The binder covered a mixed surface on a putative transmembrane anti-sigma factor from Burkholderiales: a helix displaying a histidine, a tryptophan and two basic side chains, the strands beside it, and a loop carrying an arginine and another histidine.

The target sequence was: MAAPGFVREAMAAHAVYVPDQRHPVEVDAAQQAHLVQWLSKRLGAPLRVPALDGEGLRLVGGRLLPGEAGQARAQFMYEDAQGQRVTLYVSVLGSAAAPGASAPAAFQWRGDGPTHSFYWVDGRQGYALSADLPRARLQALATAVYRQLEAPAAQPGARGNPQPVGPAH

The starting design, a 73-residue minibinder, was: MEELKRRLAELREENDSLREKMRGYFDMMQEADGRDEAEYDYAEDQADRVTFEIQRNRTIIRILERMIAALEA

Computed backbone of the complex, before any changes:
């Protein structure tokens, strides 16, 4: 059973950065607006960062990472009150996905030791949510992320129709 | 073994410093936004360079960590 390459990237990045107590992120959530603007520019697509406070997770911040072929990828890191870390990895997929096309994407799951990932594709973007949490808990988080990315942006200036992401397909 | 650990410590310290620079450039972007386009662009370009350096060092750090772990197993 082969997962898309961005999922392997996401799990590898999670393993590298979640243990990092010195500097968990490169850009702190206090600078979220400019972090998202910078990452969107580098990935070549508008990104939205889900708010998971209702799930007990606060955004710590994020970083720009290279994919396996040097592509720009984004990692956002969240943390709960117990210090458990969750990462959301965003990739812009090549021309294999057409703009506006529905991806045939239920959530898919992958485990690697204690780490679980739920991943999905929406048009040109791949998402992987990774954590060392029980599968059911991570699935609930992935559902919350999917719903927020499906909805219109809450930020001023949002335009256009929301596009479905995640398991609705 | 001791040389690998020394090199690892050096790279971690270098990345600590680079992350502080990264914070500074994002502070500059926040302060310059809507006021000074040239300063904003300068800080953004510097953030690009710093993040590349961090990533290169992180690749080496990862390799050293794996080598040290293998030798200590």
């Amino acid at each position: 059973m082969a997962a898309p390459g961005f999922v392997r990237e996401a799990m590898a990045a999670h393993a590298v950065y979640v243990p990092d107590q010195r500097h968990p992120v490169e850009v702190d959530a206090a600078q979220q607006a400019h972090l998202v603007q910078w990452l969107s520019k580098r990935l070549g697509a508008p990104l939205r960062v889900p708010a998971l406070d209702g799930e007990g997770l606060r955004l710590v911040g994020g970083r720009l990472l290279p994919g396996e072929a040097g592509q720009a990828r984004a990692q956002f890191m969240y943390e709960d009150a117990q210090g458990q870390r969750v990462t959301l990895y965003v990739s812009v997929l090549g021309s294999a996905a057409a703009p506006g096309a529905s991806a045939p994407a239920a959530f898919q799951w992958r485990g690697d030791g204690p780490t679980h990932s739920f991943y999905w594709v929406d048009g040109r973007q791949g998402y992987a949510l990774s954590a060392d949490l029980p599968r059911a808990r991570l699935q609930a988080l992935a559902t919350a992320v999917y719903r927020q990315l499906e909805a219109p942006a809450a930020q001023p200036g949002a335009r256009g129709n929301p596009q479905p992401v995640g398991p609705a397909h | 073994m001791e040389e690998l650990k020394r090199r690892l410590a050096e790279l971690r310290e270098e990345n600590d410093s680079l992350r502080e620079k990264m914070r500074g450039y994002f502070d500059m972007m926040q302060e310059a936004d809507g006021r000074d386009e040239a300063e904003y662009d300068y800080a953004e370009d510097q953030a690009d360079r710093v993040t590349f350096e961090i990533q290169r060092n992180r690749t080496i750090i990862r390799i050293l960590e794996r080598m040290i772990a293998a030798l200590e197993a």

The binder's first helix ran from target Arg22 and His23 across Val27 to His34 and Trp38, and its second returned past target Lys41, Arg42 and Glu26 toward Tyr17. All structures and outcomes here were computed from models of the interface, and none was measured.

The first mutant was Glu13Asp + Arg19Lys. Binder Glu13 had no lasting contact, while Arg19 lay against target His23, close to the like charge of Arg63. Computed binding went up, and both mutations were kept. Asp13 formed a salt bridge with target Arg22. Lys19 lay against target His23 and Glu26, hydrogen-bonded to the Val25 backbone and paired with Asp28. Better charge matching probably helped, though the two contributions could not be separated.

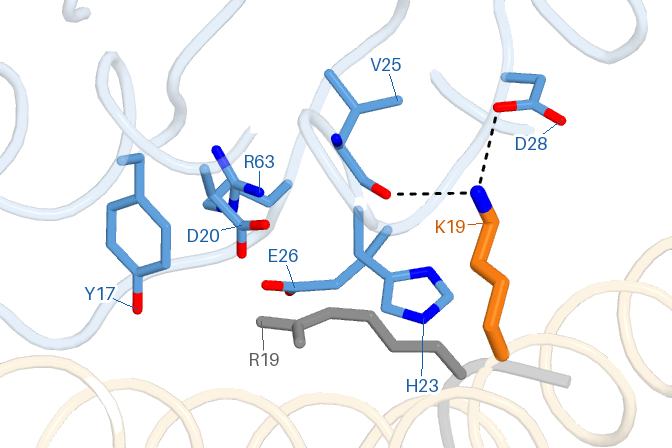
Arg19Lys is shown near target His23, Val25, Glu26, Asp28 and Arg63, with the old side chain gray, the new one orange and target residues blue. Here and below, any dashes link polar atoms that lie close in one sampled model; the description keeps to bonds found in a majority of the models.

Asp33His + Glu44Trp changed a binder loop residue that hydrogen-bonded to target His34, and a second-helix glutamate that touched target Trp38 and formed salt bridges with Lys41 and Arg42. This mutant ranked far lower than the best design so far. It could not be placed reliably on the target, so its contacts were unknown. Removing two acids near a basic patch was a plausible cause.

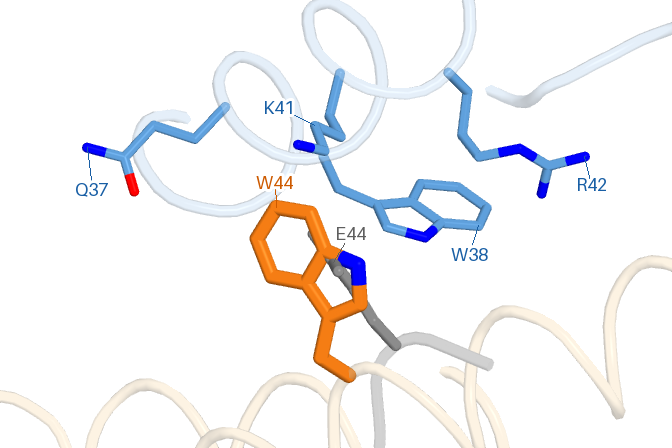
Glu44Trp is shown with target Gln37, Trp38, Lys41 and Arg42.

Glu44Lys, on its own, reversed the charge facing target Lys41 and Arg42. It was predicted to be strongly deleterious, and again no dependable binding mode emerged. Lysine would presumably trade two salt bridges for repulsion. Both failures fitted a need for an acid here.

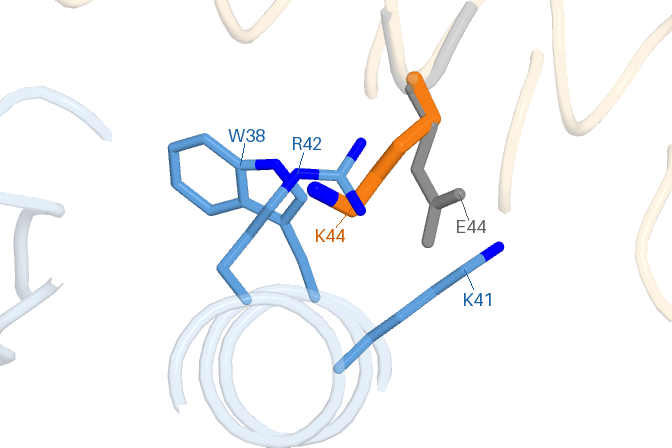
Glu44Lys, overlaid on the earlier design's pose, is shown with target Trp38, Lys41 and Arg42.

Met22Trp enlarged a first-helix side chain that rested on target Trp38. The mutant was expected to be a much weaker binder, and its position on the target was uncertain. A rigid indole may not have fitted where a flexible methionine did.

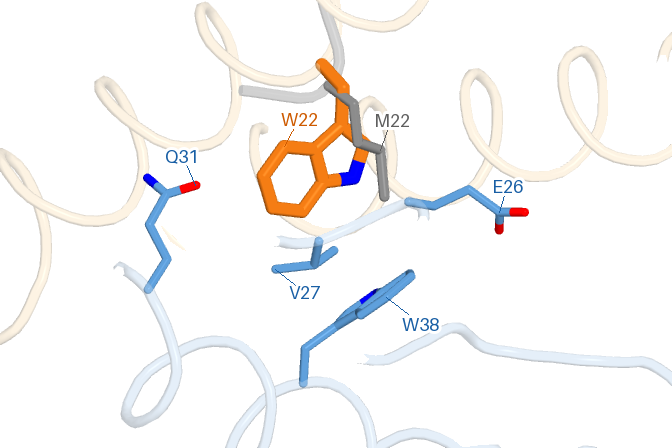
Met22Trp, overlaid on the earlier design's pose, is shown with target Glu26, Val27, Gln31 and Trp38.

Arg12Asn replaced a binder arginine that lay against target Arg22, putting two positive charges together. It was expected to enhance affinity and was carried forward. Asn12 still touched that arginine, so the likely gain was relief of repulsion without loss of contact.

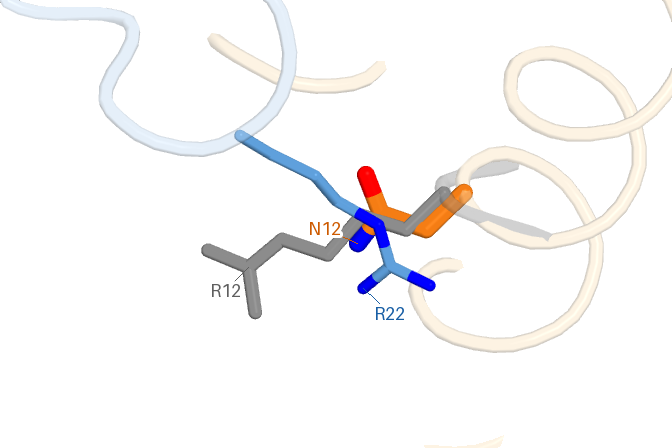
Arg12Asn is shown beside target Arg22.

Met22Lys altered the methionine that, in the updated design, contacted target Val27 and Trp38. Computed binding fell sharply. Lys22 kept both contacts and even formed a salt bridge with target Glu26, but binder Thr51 lost its hydrogen bond to that glutamate, Ala47 left target Trp38, and Asp45 lost its pairing with target Arg42. Burying a charge among nonpolar groups probably cost more than the new salt bridge repaid.

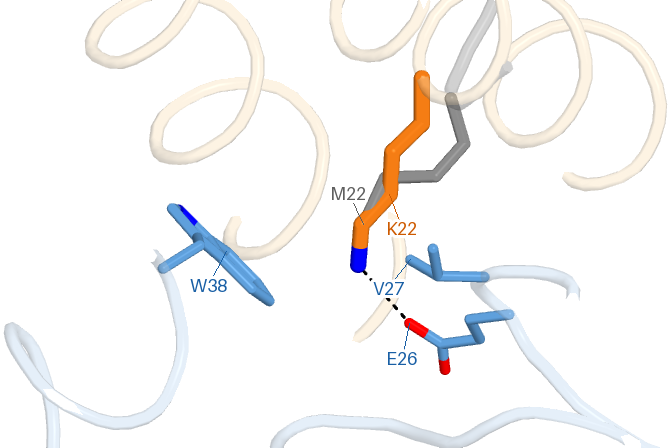
Met22Lys is shown with target Glu26, Val27 and Trp38.

Asp33Gly removed the loop side chain that hydrogen-bonded to target His34. The mutant ranked lower. Gly33 made no persistent contact, and although binder Tyr40 gained a hydrogen bond to the histidine, this apparently did not compensate. Glycine may also have loosened the turn between the helices.

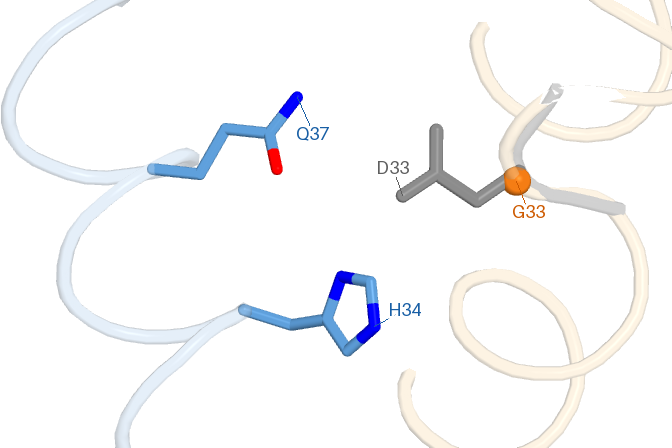
Asp33Gly is shown with target His34 and Gln37.

Gln30Glu put a charge on a binder residue lying against target His34. This was predicted to be beneficial, and it joined the best design so far. Glu30 made the same contact, while binder Tyr40 gained a hydrogen bond to the histidine and Asp33 exchanged its own for simple packing. That rearrangement may have helped, but the contacts gave no clear explanation.

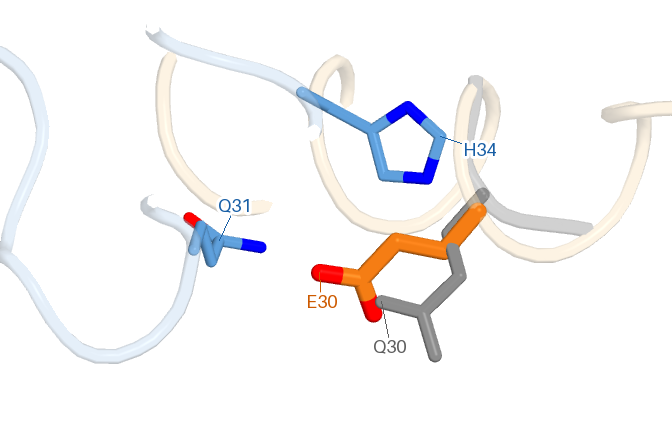
Gln30Glu is shown with target Gln31 and His34.

Phe26Leu changed a binder ring nestled among target Val27, Gln31, His34, Leu35 and Trp38. It was expected to reduce affinity greatly. Leu26 no longer reached His34 or Leu35, and binder Met29 and Asp33 also came away from the histidine, despite a few new contacts nearby. Leucine was hydrophobic but seemed too small to fill this hollow.

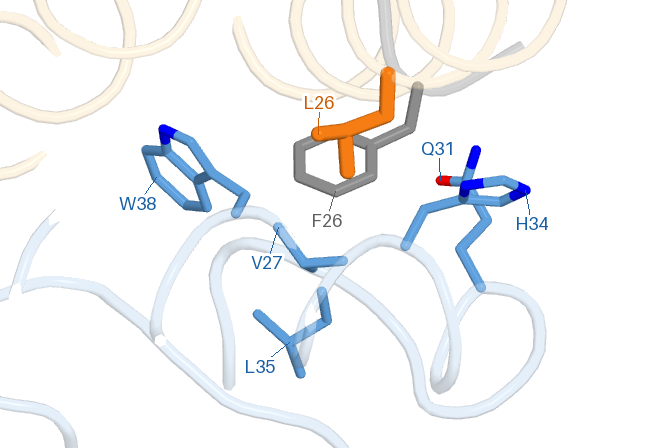
Phe26Leu is shown among target Val27, Gln31, His34, Leu35 and Trp38.

In Asn12Gly + Lys19Arg, the binder gave up the asparagine touching target Arg22 and the lysine that contacted target His23, Val25, Glu26 and Asp28. Computed binding went down. Gly12 only grazed the target. Arg19 hydrogen-bonded to target His23 and the Val25 backbone, but lacked the Asp28 salt bridge and again approached Arg63. Binder Asp41 and Asp45 lost their salt bridges too. The result was consistent with a preference for lysine at 19, although the glycine could also have been responsible.

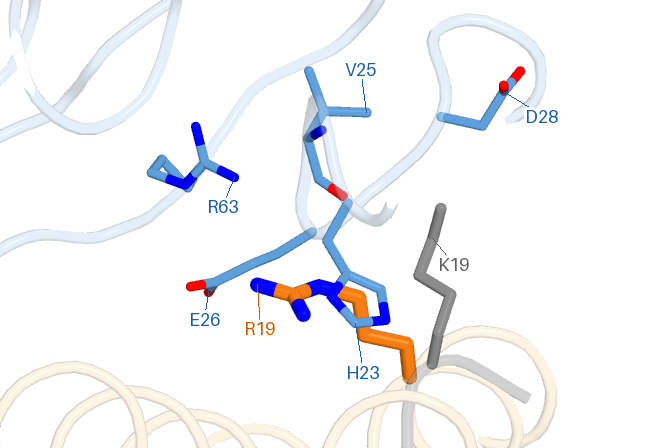
Lys19Arg is shown with target His23, Val25, Glu26, Asp28 and Arg63.

Asp41Lys reversed a binder charge that paired with the target's Lys41. The mutant was expected to be a weaker binder. The new lysine found no stable partner, probably because it faced a like charge. The penalty was smaller than at binder position 44, as might suit a more peripheral contact.

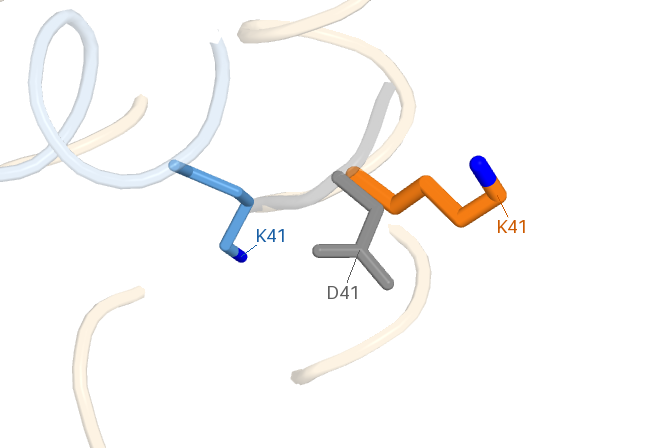
Binder Asp41Lys is shown opposite target Lys41.

Glu30Met exchanged the acid resting on target His34 for a nonpolar side chain. It was predicted to be neutral, and glutamate stayed. Met30 also rested on the histidine, while binder Met29 lost touch with it. Negative charge therefore seemed dispensable at 30, which left the advantage of glutamate over glutamine unexplained.

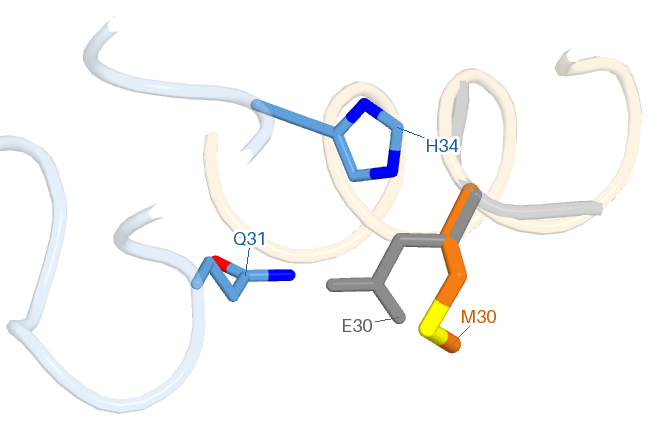
Glu30Met is shown with target Gln31 and His34.

Asn12Tyr + Ala47Phe placed aromatic rings where the binder touched target Arg22 and Trp38, respectively. This mutant ranked much lower. Tyr12 scarcely met the arginine, Phe47 lay on the tryptophan, and the binder shifted on the target. Binder Lys19 lost target Glu26 and Asp28, and Met22 lost target Val27. The bulk at 47 may have wedged the binder out of position, but that mutation was not tried alone.

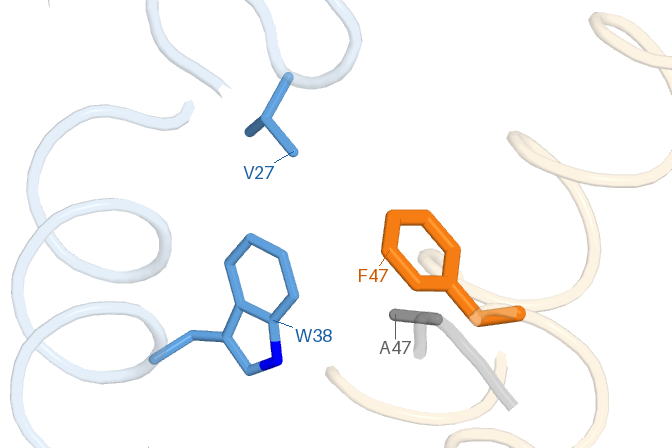
Ala47Phe is shown with target Val27 and Trp38.

Arg23Met + Glu30Ala replaced a binder arginine paired with target Asp28 and shortened the side chain on target His34. The combination was predicted to be highly deleterious. Met23 touched the aspartate but could not pair with its charge, and Ala30 hardly reached the histidine, where binder Met29 lost contact and Tyr40 lost its hydrogen bond. Either the missing salt bridge or the thinner cover over that histidine could have accounted for the drop.

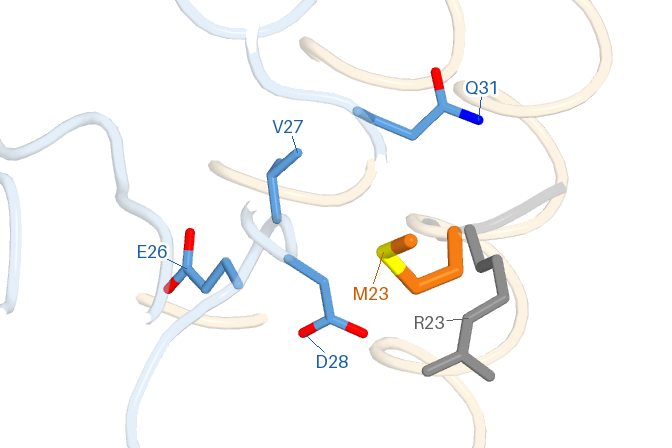
Arg23Met is shown with target Glu26, Val27, Asp28 and Gln31.

Thr51Ser + Ile54Met changed two second-helix residues. Binder Thr51 hydrogen-bonded to target Glu26 and touched Trp38, and Ile54 leaned on the same glutamate. The mutant was expected to be a stronger binder, and both mutations were kept. Ser51 preserved the threonine's contacts and added a hydrogen bond to the backbone of target Leu64, while Met54 reached target His23. Binder Met22 moved from target Trp38 toward Glu26, and Lys19 lost its backbone hydrogen bond. Dropping two β-branched side chains may have let this helix settle more closely, though neither change could be credited alone.

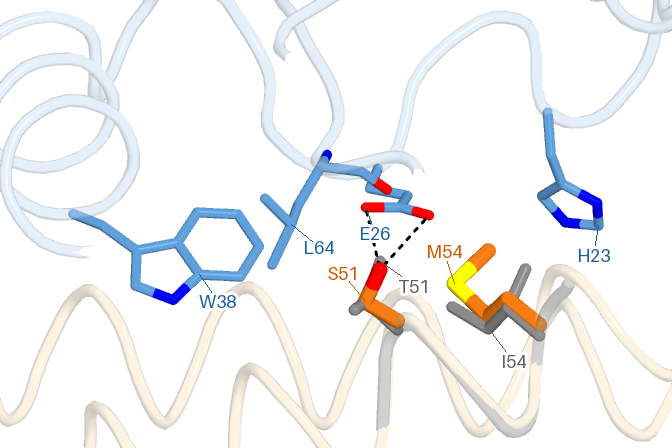
Thr51Ser and Ile54Met are shown with target His23, Glu26, Trp38 and Leu64.

That mutant was the best design overall, combining Arg12Asn + Glu13Asp + Arg19Lys + Gln30Glu + Thr51Ser + Ile54Met. It ranked far higher than the starting design, and its interface was predicted with confidence.

Its sequence was: MEELKRRLAELNDENDSLKEKMRGYFDMMEEADGRDEAEYDYAEDQADRVSFEMQRNRTIIRILERMIAALEA

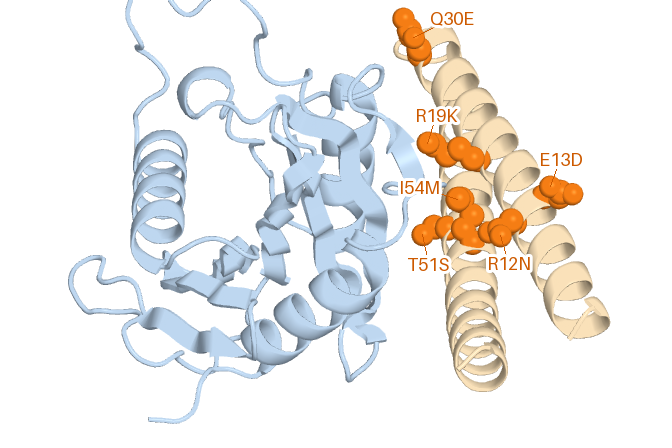
The final complex is shown with the target pale blue, the binder pale orange and the side chains that differ from the start as orange spheres.

For this target, the predictions favored a closely fitted nonpolar center surrounded by matched charges. At the center, they favored phenylalanine at binder position 26, in the hollow beside target Trp38, and a flexible, uncharged methionine at 22. Around target His34, they favored keeping binder Asp33 and a long side chain at 30, where glutamate and methionine did equally well. Target Lys41 and Arg42 called for acids, at binder 44 especially and also at 41, with Asp45 and Asp48 completing the modelled salt bridges. Target Arg22 was best met by neutral Asn12 alongside binder Asp13 and Asp16.

On evidence from paired mutations only, the predictions also favored Lys19 and Arg23 near target Asp28, a small residue at 47, and Ser51 with Met54. They argued against positive charges facing the target's basic residues, a charge or bulky ring at 22, and trimming the side chains that covered target His34.